Mutating an antibody Fv against a bacterial universal stress protein

The target is a universal stress protein from the bacterium Solirubrobacter, and the sequence shown may be only one domain of it. Proteins of this family are widespread in bacteria, where many help cells cope with stress. The binder is an antibody Fv, a heavy-chain variable domain (VH) paired with a light-chain one (VL). Both structures and outcomes here are computed; nothing was measured in a lab.

Target sequence: MNAIVIGTDGSPGAEAAIQKVLELVRGTGATVHLVCAYPGRSALERIGMTGKSDPVDLRGVAHDVVSRDEHRFDDAGLKVEKHVRAGDPAHTILDVADEQHADLIVVGAGGTPGHRRLMLGGVAGKLAHNAQTSLLIVHPS
Starting binder: VH: DVQLQESGPSLVKPSQTLSLTCSVTGDSDDDSYISWIRKFPGNRLEYMGYVYGAGKTRYNPSLKSRISITRDTSKNQYYLDLNSVTTEDTATYYCANWRLDYWGQGTLVTVSA VL: DIVLTQSPATLSVTPGNSVSLSCRASQSVGDNLHWYQQKSHESPRLLIKYADEKDSGIPSRFRGRGRGTRFRLSINSVETEDFGMYFCQQSHSKGYTFGGGTKLEIK

Structure prediction before any mutation:
């Protein structure tokens, strides 16, 4: 196993996905590719998310997410590469997996605690329908 | 805004340990990440390593056998120790936050007999 | 390690003219490339983060562009305070590295 892609967004599901990867690949020499997508400016403008007094720097937030997640691998001795892109999360994860010739894609099941509509219909569901790479969906414990 | 300041000796003899302190003041939304960087007399910059969280570290492999970066959370101070120095370790040493957007003023350390 | 190659090593320019500095990475770093300015007797100053985003308080004459392995820093209408060293730095993976620098000097 040479390359693993992890979709991350700083959520409990992403935390579970990272922990599972740490358990599965310690000592394998694999490269871990952390992927976080953020909505582009035009997407935010179309839905009115650019508030007048509270500008949201989602690109900066996405970079902070992958950089903090990177530290989770410090003790494991794995090579970690960070990928932050504007776009749809599932498409971004698939693009990185293809570019890096990933052996496995890992994502959390999604959903925040208390959000009862979160099923395999979001990122995990899109990946299950479209991935040509092995996919691991991790549930928070 | 965060402010960082390096302190320590400006002259160290070969084979001794170079020891520097980074004092951090001000507010930061970043936790306890501090990096050390040095600039050699040829204007070459080298990232040395960092300390984070409860004391987790990552070091430049070229320095791994000689470097130690530690912290004292009660004093908000961070320490660089570089063992067995030679004249090639003469450089200006900086501490910085993890994004490298706040840097100390730097301290020149000369390694000479 | 990811090697960053900056060119030219020295760039002489008359104030008021525009320049472009180059940084090339030995492998793709996505947008994880940053630009720093260092004037004599000063600490490095972050100019551009993530390839193209100016840091707070950076004059509009500075502009970054690029992605992957090729990056440029442009300075439109160089001012006398702009002379000094310019470094690129990658944060794509652990083992952060700096380029060798470009010295911007008066012609």
């Amino acid at each position: 196993m040479n390359a693993i892609v992890i979709g991350t967004d700083g959520s409990p599901g992403a935390e579970a996905a990272i922990q599972k990867v740490l358990e599965l690949v310690r000592g394998t020499g694999a490269t871990v590719h952390l992927v976080c997508a953020y909505p582009g400016r035009s997407a935010l403008e179309r839905i009115g998310m650019t508030g007048k007094s509270d500008p949201v720097d989602l690109r900066g937030v996405a970079h902070d997410v992958v950089s903090r997640d990177e530290h989770r691998f410090d003790d494991a001795g794995l090579k970690v590469e960070k990928h932050v892109r504007a776009g749809d999360p599932a498409h971004t994860i698939l693009d990185v997996a293809d570019e890096q010739h990933a052996d496995l894609i890992v994502v959390g099941a999604g959903g925040t605690p208390g959000h009862r509509r979160l099923m395999l219909g979001g990122v995990a569901g899109k990946l299950a329908h479209n991935a040509q790479t092995s996919l691991l969906i991790v549930h928070p414990s | 805004d965060v402010q960082l300041q390096e302190s320590g000796p400006s002259l160290v003899k070969p084979s001794q340990t170079l020891s520097l302190t980074c004092s951090v003041t001000g507010d930061s939304d970043d936790d306890s990440y501090i990096s050390w960087i040095r600039k050699f007399p040829g204007n070459r910059l080298e990232y040395m390593g960092y300390v984070y969280g409860a004391g987790k570290t990552r070091y430049n492999p070229s320095l791994k056998s000689r470097i130690s970066i530690t912290r004292d959370t009660s004093k908000n101070q961070y320490y660089l120790d570089l063992n067995s120095v030679t004249t090639e370790d003469t450089a200006t040493y900086y501490c910085a936050n993890w994004r490298l957007d706040y840097w100390g003023q730097g301290t020149l350390v000369t390694v000479s007999a | 390690d990811i090697v960053l190659t900056q060119s030219p090593a020295t760039l002489s320019v008359t104030p008021g003219n525009s320049v472009s500095l180059s940084c090339r990475a030995s492998q793709s770093v996505g947008d994880n490339l940053h630009w720093y300015q260092q004037k004599s007797h000063e600490s490095p100053r972050l100019l551009i983060k993530y390839a193209d985003e100016k840091d707070s308080g950076i004059p509009s004459r500075f502009r970054g562009r690029g992605r992957g392995t090729r990056f440029r820093l442009s300075i439109n209408s160089v001012e006398t305070e702009d002379f000094g060293m310019y470094f690129c730095q990658q944060s794509h993976s652990k083992g952060y590295t700096f380029g060798g620098g470009t010295k911007l000097e008066i012609k």

Residues are numbered sequentially along each chain, not by an antibody scheme. The site centers on a target helix running from R59 to R72, with the loop after it (F73 to D75, and L78) and strand residues V80 and K82 alongside. It is crowded with charge: arginines and histidines sit among D64, E70, D74 and D75. In the starting model, VH reached the helix with D30, Y33, Y50, Y52, W98 and R99, while VL covered R59, H63, E70 and the strand edge. Each round below compared a mutation with the baseline, meaning the best design so far.

The first round was VH W98A, in CDR-H3. W98 lay against the target's D64 and S67, a broad aromatic side chain on the helix, and alanine keeps only a methyl group. By the model's reckoning, the W98A variant was a far weaker binder than the baseline, which stayed as it was. The model could no longer place position 98 against the target with any confidence, so there were no new contacts to read. The likely reason is the loss of a large aromatic surface that alanine cannot replace.

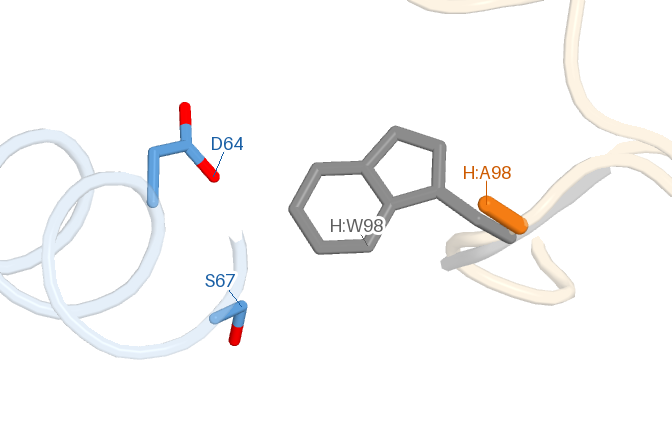
VH W98A laid onto the earlier design's pose, with the old side chain in gray, the new one in orange and the target's D64 and S67 in blue. These views use one predicted model apiece and draw its polar contacts as dashes; the discussion ignores those that don't recur across predictions.

Next came VL E53I, in CDR-L2. E53 sat near the target's D57, two negative charges close together, with R59 nearby. Isoleucine is uncharged and greasy. Engineered into the baseline, the E53I mutation was predicted to tighten binding, and it was carried forward. I53 lay against D57 and R59. Removing the like-charge clash is a plausible cause. Elsewhere, VL K94 lost its contacts with E70's charge and backbone partnering, while VL Y50 gained an H-bond to D64.

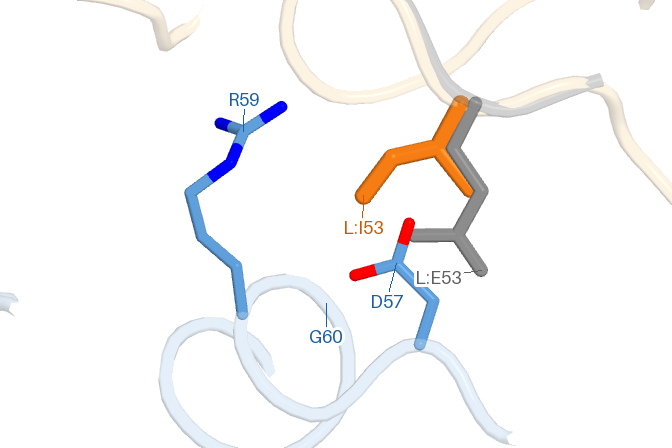
VL E53I with the old binder laid onto the new pose, beside the target's D57, R59 and G60.

VH W98A then returned, this time on the new baseline, where W98 touched the target's R68 as well as D64 and S67. As for W98A on this binder, it was again predicted to bind the target far more loosely, and the baseline was kept. Once more the model gave no dependable placement for A98. The same result on two backgrounds strengthens the inference that the tryptophan's bulk matters here.

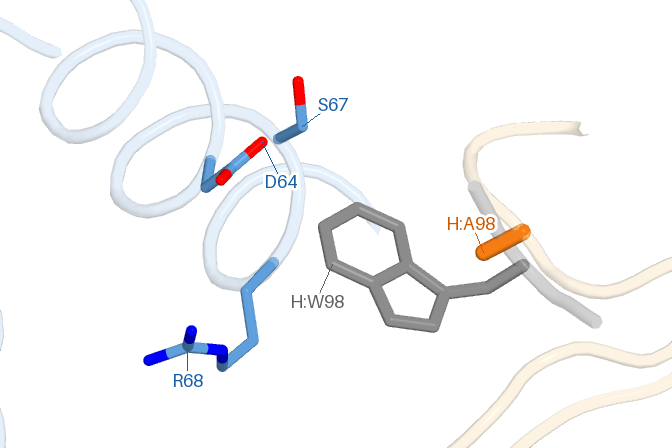
VH W98A beside the target's D64, S67 and R68.

VH Y33P followed, in CDR-H1. Y33 rested its ring against the target's H71. Proline is smaller, rigid and not aromatic. So, the Y33P variant versus the baseline: the two were predicted to bind about the same, and the baseline did not change. P33 still touched H71, and VH Y52 picked up a contact with D74. Presumably a modest nonpolar surface is enough at this spot.

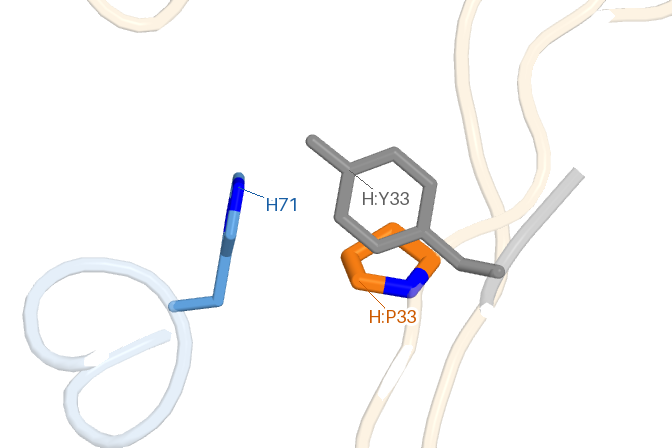
VH Y33P beside the target's H71.

In the next round, VL D31E lengthened an acidic side chain in CDR-L1 without changing its charge. D31 held a salt bridge with the target's R59, and an H-bond and packing contact with H63. Against the baseline, the D31E variant was predicted to win on affinity, and it became the new baseline. E31 made the same set of contacts, while VL K94 gained one with D74. The contacts explain little of the gain; perhaps the longer acid simply suits its basic partners better.

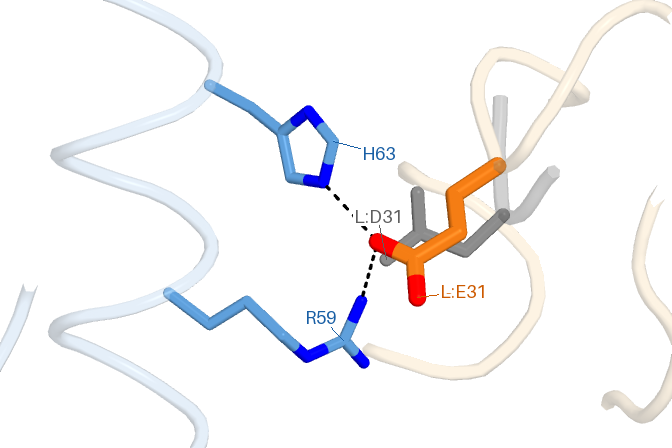
VL D31E beside the target's R59 and H63.

VH T57L was next, in CDR-H2. T57 sat at the fringe of the interface, only grazing the target's D75, and leucine swaps its small polar side chain for a larger greasy one. By the model's reckoning, the T57L variant was about as good a binder as the baseline, which was retained. L57 made no lasting contact with the target, although VH R58 gained a salt bridge with D74. A side chain this peripheral probably has little say in binding.

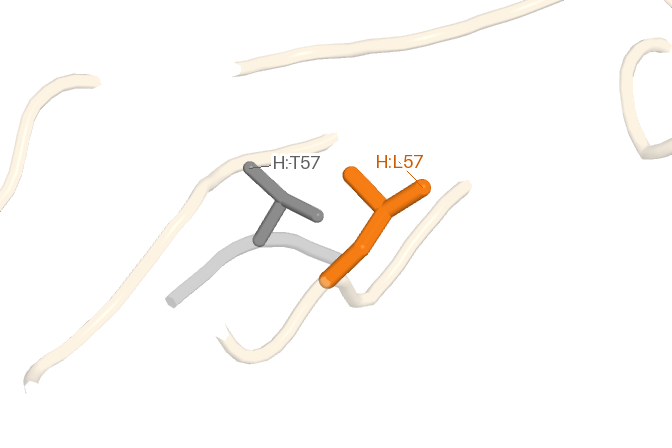
VH T57L, with no target residue close enough to be drawn.

VL K94W came next, in CDR-L3. K94 lay along the target's E70, H71 and D74 and formed a salt bridge with D74. Tryptophan is large and aromatic but carries no charge. Engineered into the baseline, the K94W mutation was predicted to loosen binding, so it was dropped. W94 kept only an H-bond from its own backbone to E70. Losing a positive charge in an acidic neighborhood is the likely cost, one that a new H-bond from VL Y96 to E70 did not make up.

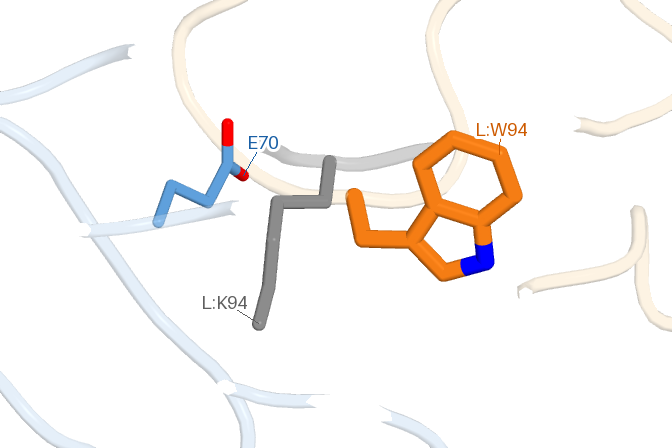
VL K94W with the old binder laid onto the new pose, beside the target's E70.

VH Y50F, in CDR-H2, removed a single hydroxyl group. Y50 had H-bonds to the target's H71 and D74 and laid its ring on H71. As for Y50F on this binder, it was predicted to bind the target much like the baseline, which stayed in place. F50 kept the contact with H71 but lost both H-bonds. VL K94 also let go of E70 and D74, while VH R58 formed a salt bridge with D74. The retained aromatic ring may be the part that counts, with the new salt bridge offsetting some of the losses.

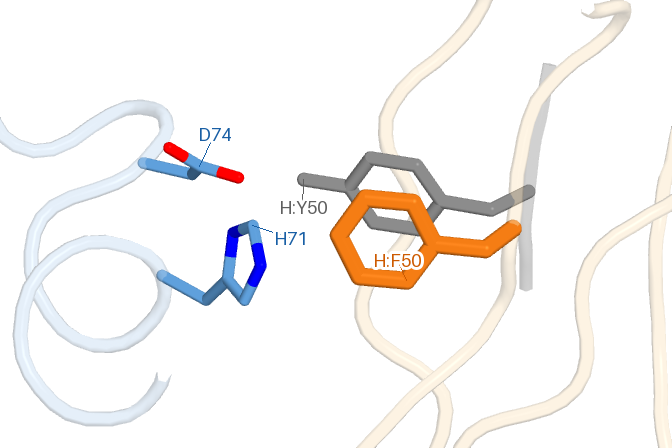
VH Y50F beside the target's H71 and D74.

VL N32H followed, in CDR-L1. N32 made only slight contact with the target's H63 and K82. Histidine is bulkier, with an aromatic ring. So, the N32H variant versus the baseline: the variant was predicted to bind more weakly, and it was not kept. H32 actually gained a packing contact with K82, while VL Y50 lost one with G60. These contacts do not clearly explain the drop, though the extra bulk may be unwelcome.

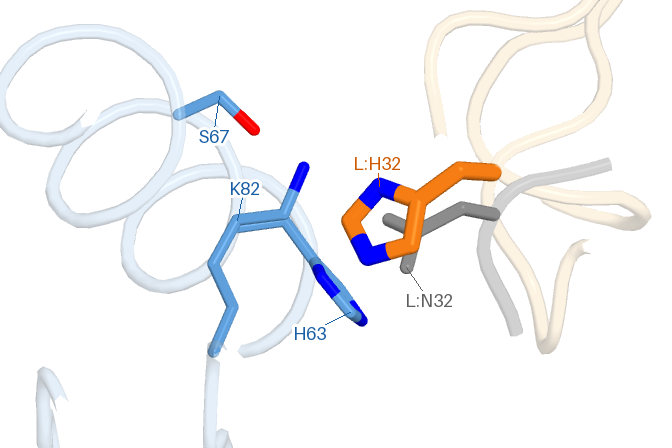
VL N32H beside the target's H63, S67 and K82.

VL E31W then put a large, uncharged aromatic in place of the CDR-L1 acid. E31 held the salt bridge with the target's R59 and both contacts with H63. Against the baseline, the E31W variant was predicted to lose on affinity, and the baseline stood. W31 still lay against R59 and H63, but the salt bridge and H-bond were gone. Surface contact alone apparently does not replace a negative charge next to a basic partner.

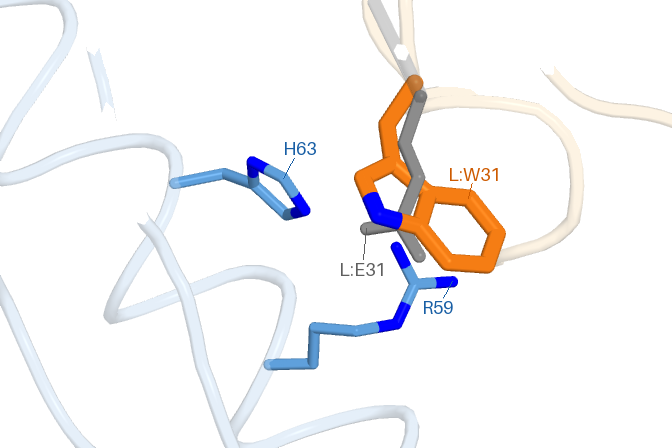
VL E31W beside the target's R59 and H63.

Position 53 of VL came up again with I53H. I53 rested against the target's V56 and R59; histidine brings a polar ring. By the model's reckoning, the I53H variant was a far weaker binder than the baseline, so I53 remained. H53 touched V56 and D57 and formed an H-bond to D57, but lost its contact with R59. The inference is that one polar contact does not repay the loss of greasy packing on R59.

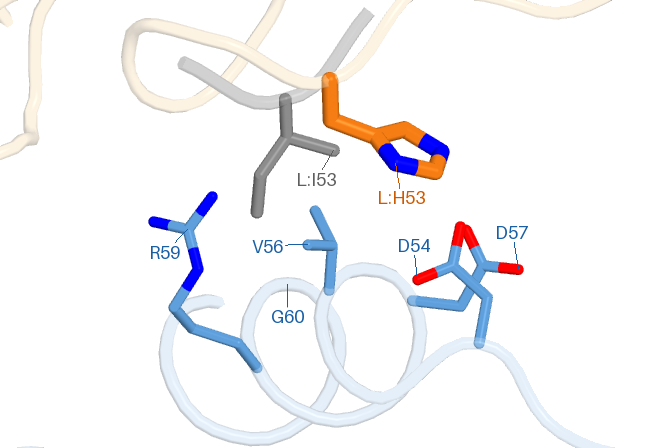
VL I53H beside the target's D54, V56, D57, R59 and G60.

VH Y52R, in CDR-H2, replaced an aromatic ring with a long positive side chain. Y52 packed against the target's H71. Engineered into the baseline, the Y52R mutation was predicted to roughly preserve binding, and the baseline was left unchanged. R52 still contacted H71 and added a salt bridge with D75, but it also sat close to R72, another positive charge. VH Y50 lost its H-bonds to H71 and D74. Gains and losses of this kind may simply have cancelled out.

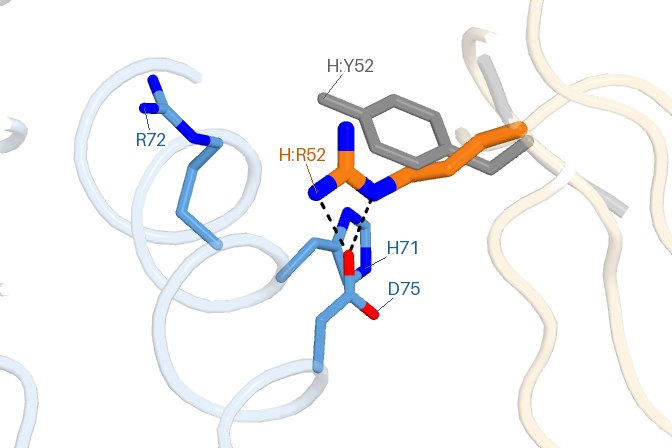
VH Y52R beside the target's H71, R72 and D75.

VH K56T, also in CDR-H2, swapped a long positive side chain for a short neutral one. K56 lay against the target's D74 and formed an H-bond to its backbone. As for K56T on this binder, it was predicted to bind the target about as well as the baseline, which stayed. T56 scarcely reached D74 and D75. The lysine's contacts probably contributed little in this background.

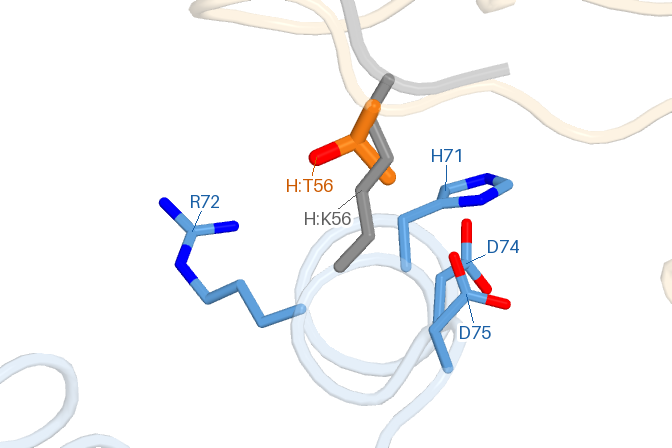
VH K56T beside the target's H71, R72, D74 and D75.

VL K94R returned to CDR-L3, trading one positive side chain for another. K94 touched the target's E70, H71 and D74, with a salt bridge to D74. So, the K94R variant versus the baseline: the variant was predicted to bind tighter, and it was carried forward. R94 packed on E70, and its side chain formed H-bonds to the backbones of E70 and F73. The direct salt bridge to D74 went, but VH K56 gained one there. Arginine's ability to form several H-bonds at once is a likely advantage.

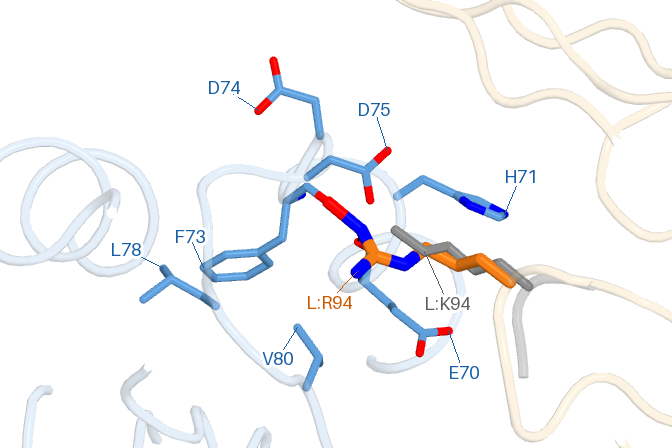
VL K94R beside the target's E70, H71, F73, D74, D75, L78 and V80.

VL I53Y put a large aromatic with a hydroxyl group at position 53, where I53 packed on the target's R59. Against the baseline, the I53Y variant was predicted to lose heavily on affinity, and I53 was retained. Y53 contacted V56 and D57, with an H-bond to D57, but left R59. VL R94 gained salt bridges with E70 and D74, yet these did not rescue the design. As with histidine, the loss of nonpolar packing on R59 is the likeliest common thread.

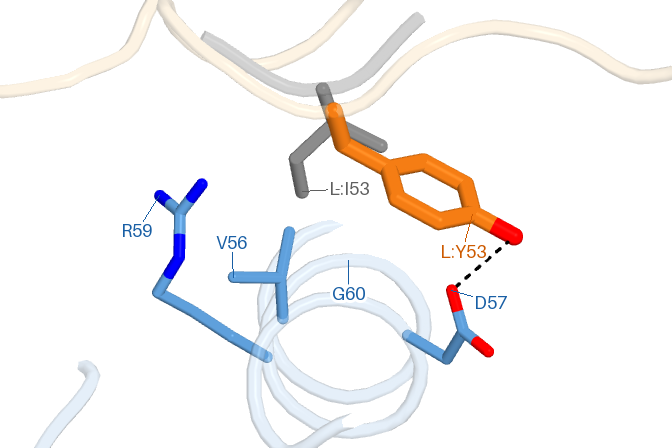
VL I53Y beside the target's V56, D57, R59 and G60.

The overall best design therefore carried three VL mutations, E53I, D31E and K94R, and was predicted to bind far better than the start.

Final binder: VH: DVQLQESGPSLVKPSQTLSLTCSVTGDSDDDSYISWIRKFPGNRLEYMGYVYGAGKTRYNPSLKSRISITRDTSKNQYYLDLNSVTTEDTATYYCANWRLDYWGQGTLVTVSA VL: DIVLTQSPATLSVTPGNSVSLSCRASQSVGENLHWYQQKSHESPRLLIKYADIKDSGIPSRFRGRGRGTRFRLSINSVETEDFGMYFCQQSHSRGYTFGGGTKLEIK

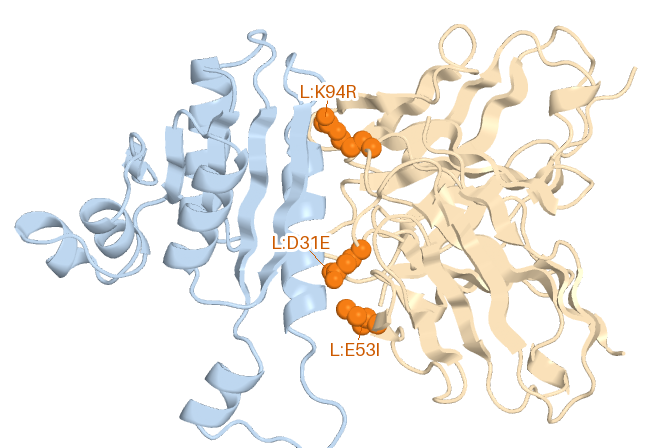
The whole final complex, with the target in pale blue, the binder in pale orange and the side chains that differ from the start as orange spheres.

What does this target want from a binder? The predictions favor a large aromatic at VH 98, lying on the helix around D64, S67, R68 and H71; alanine there was costly twice. At VL 53 they favor a compact, greasy side chain against R59. Glutamate sat too near D57, and polar rings fared far worse than isoleucine. VL 31 wants an acid facing R59 and H63, with glutamate ahead of aspartate and tryptophan a poor substitute. VL 94 wants a long positive side chain near E70 and the 73–74 loop, with arginine ahead of lysine and tryptophan behind both. At VL 32, histidine is best avoided.

The VH positions nearer H71 and the acidic loop looked more forgiving. Single changes at 33, 50, 52, 56 and 57 left predicted binding about level, though each was tried only once, before VL K94R arrived. VH K56 gained its salt bridge with D74 only afterward, so it may matter more now. Other charge pairs in the final model, VH D30 with R68, VH R99 with D64 and VL D52 with R59, suit this site's chemistry, but no mutation tested them. Keeping them is a sensible default rather than a demonstrated need.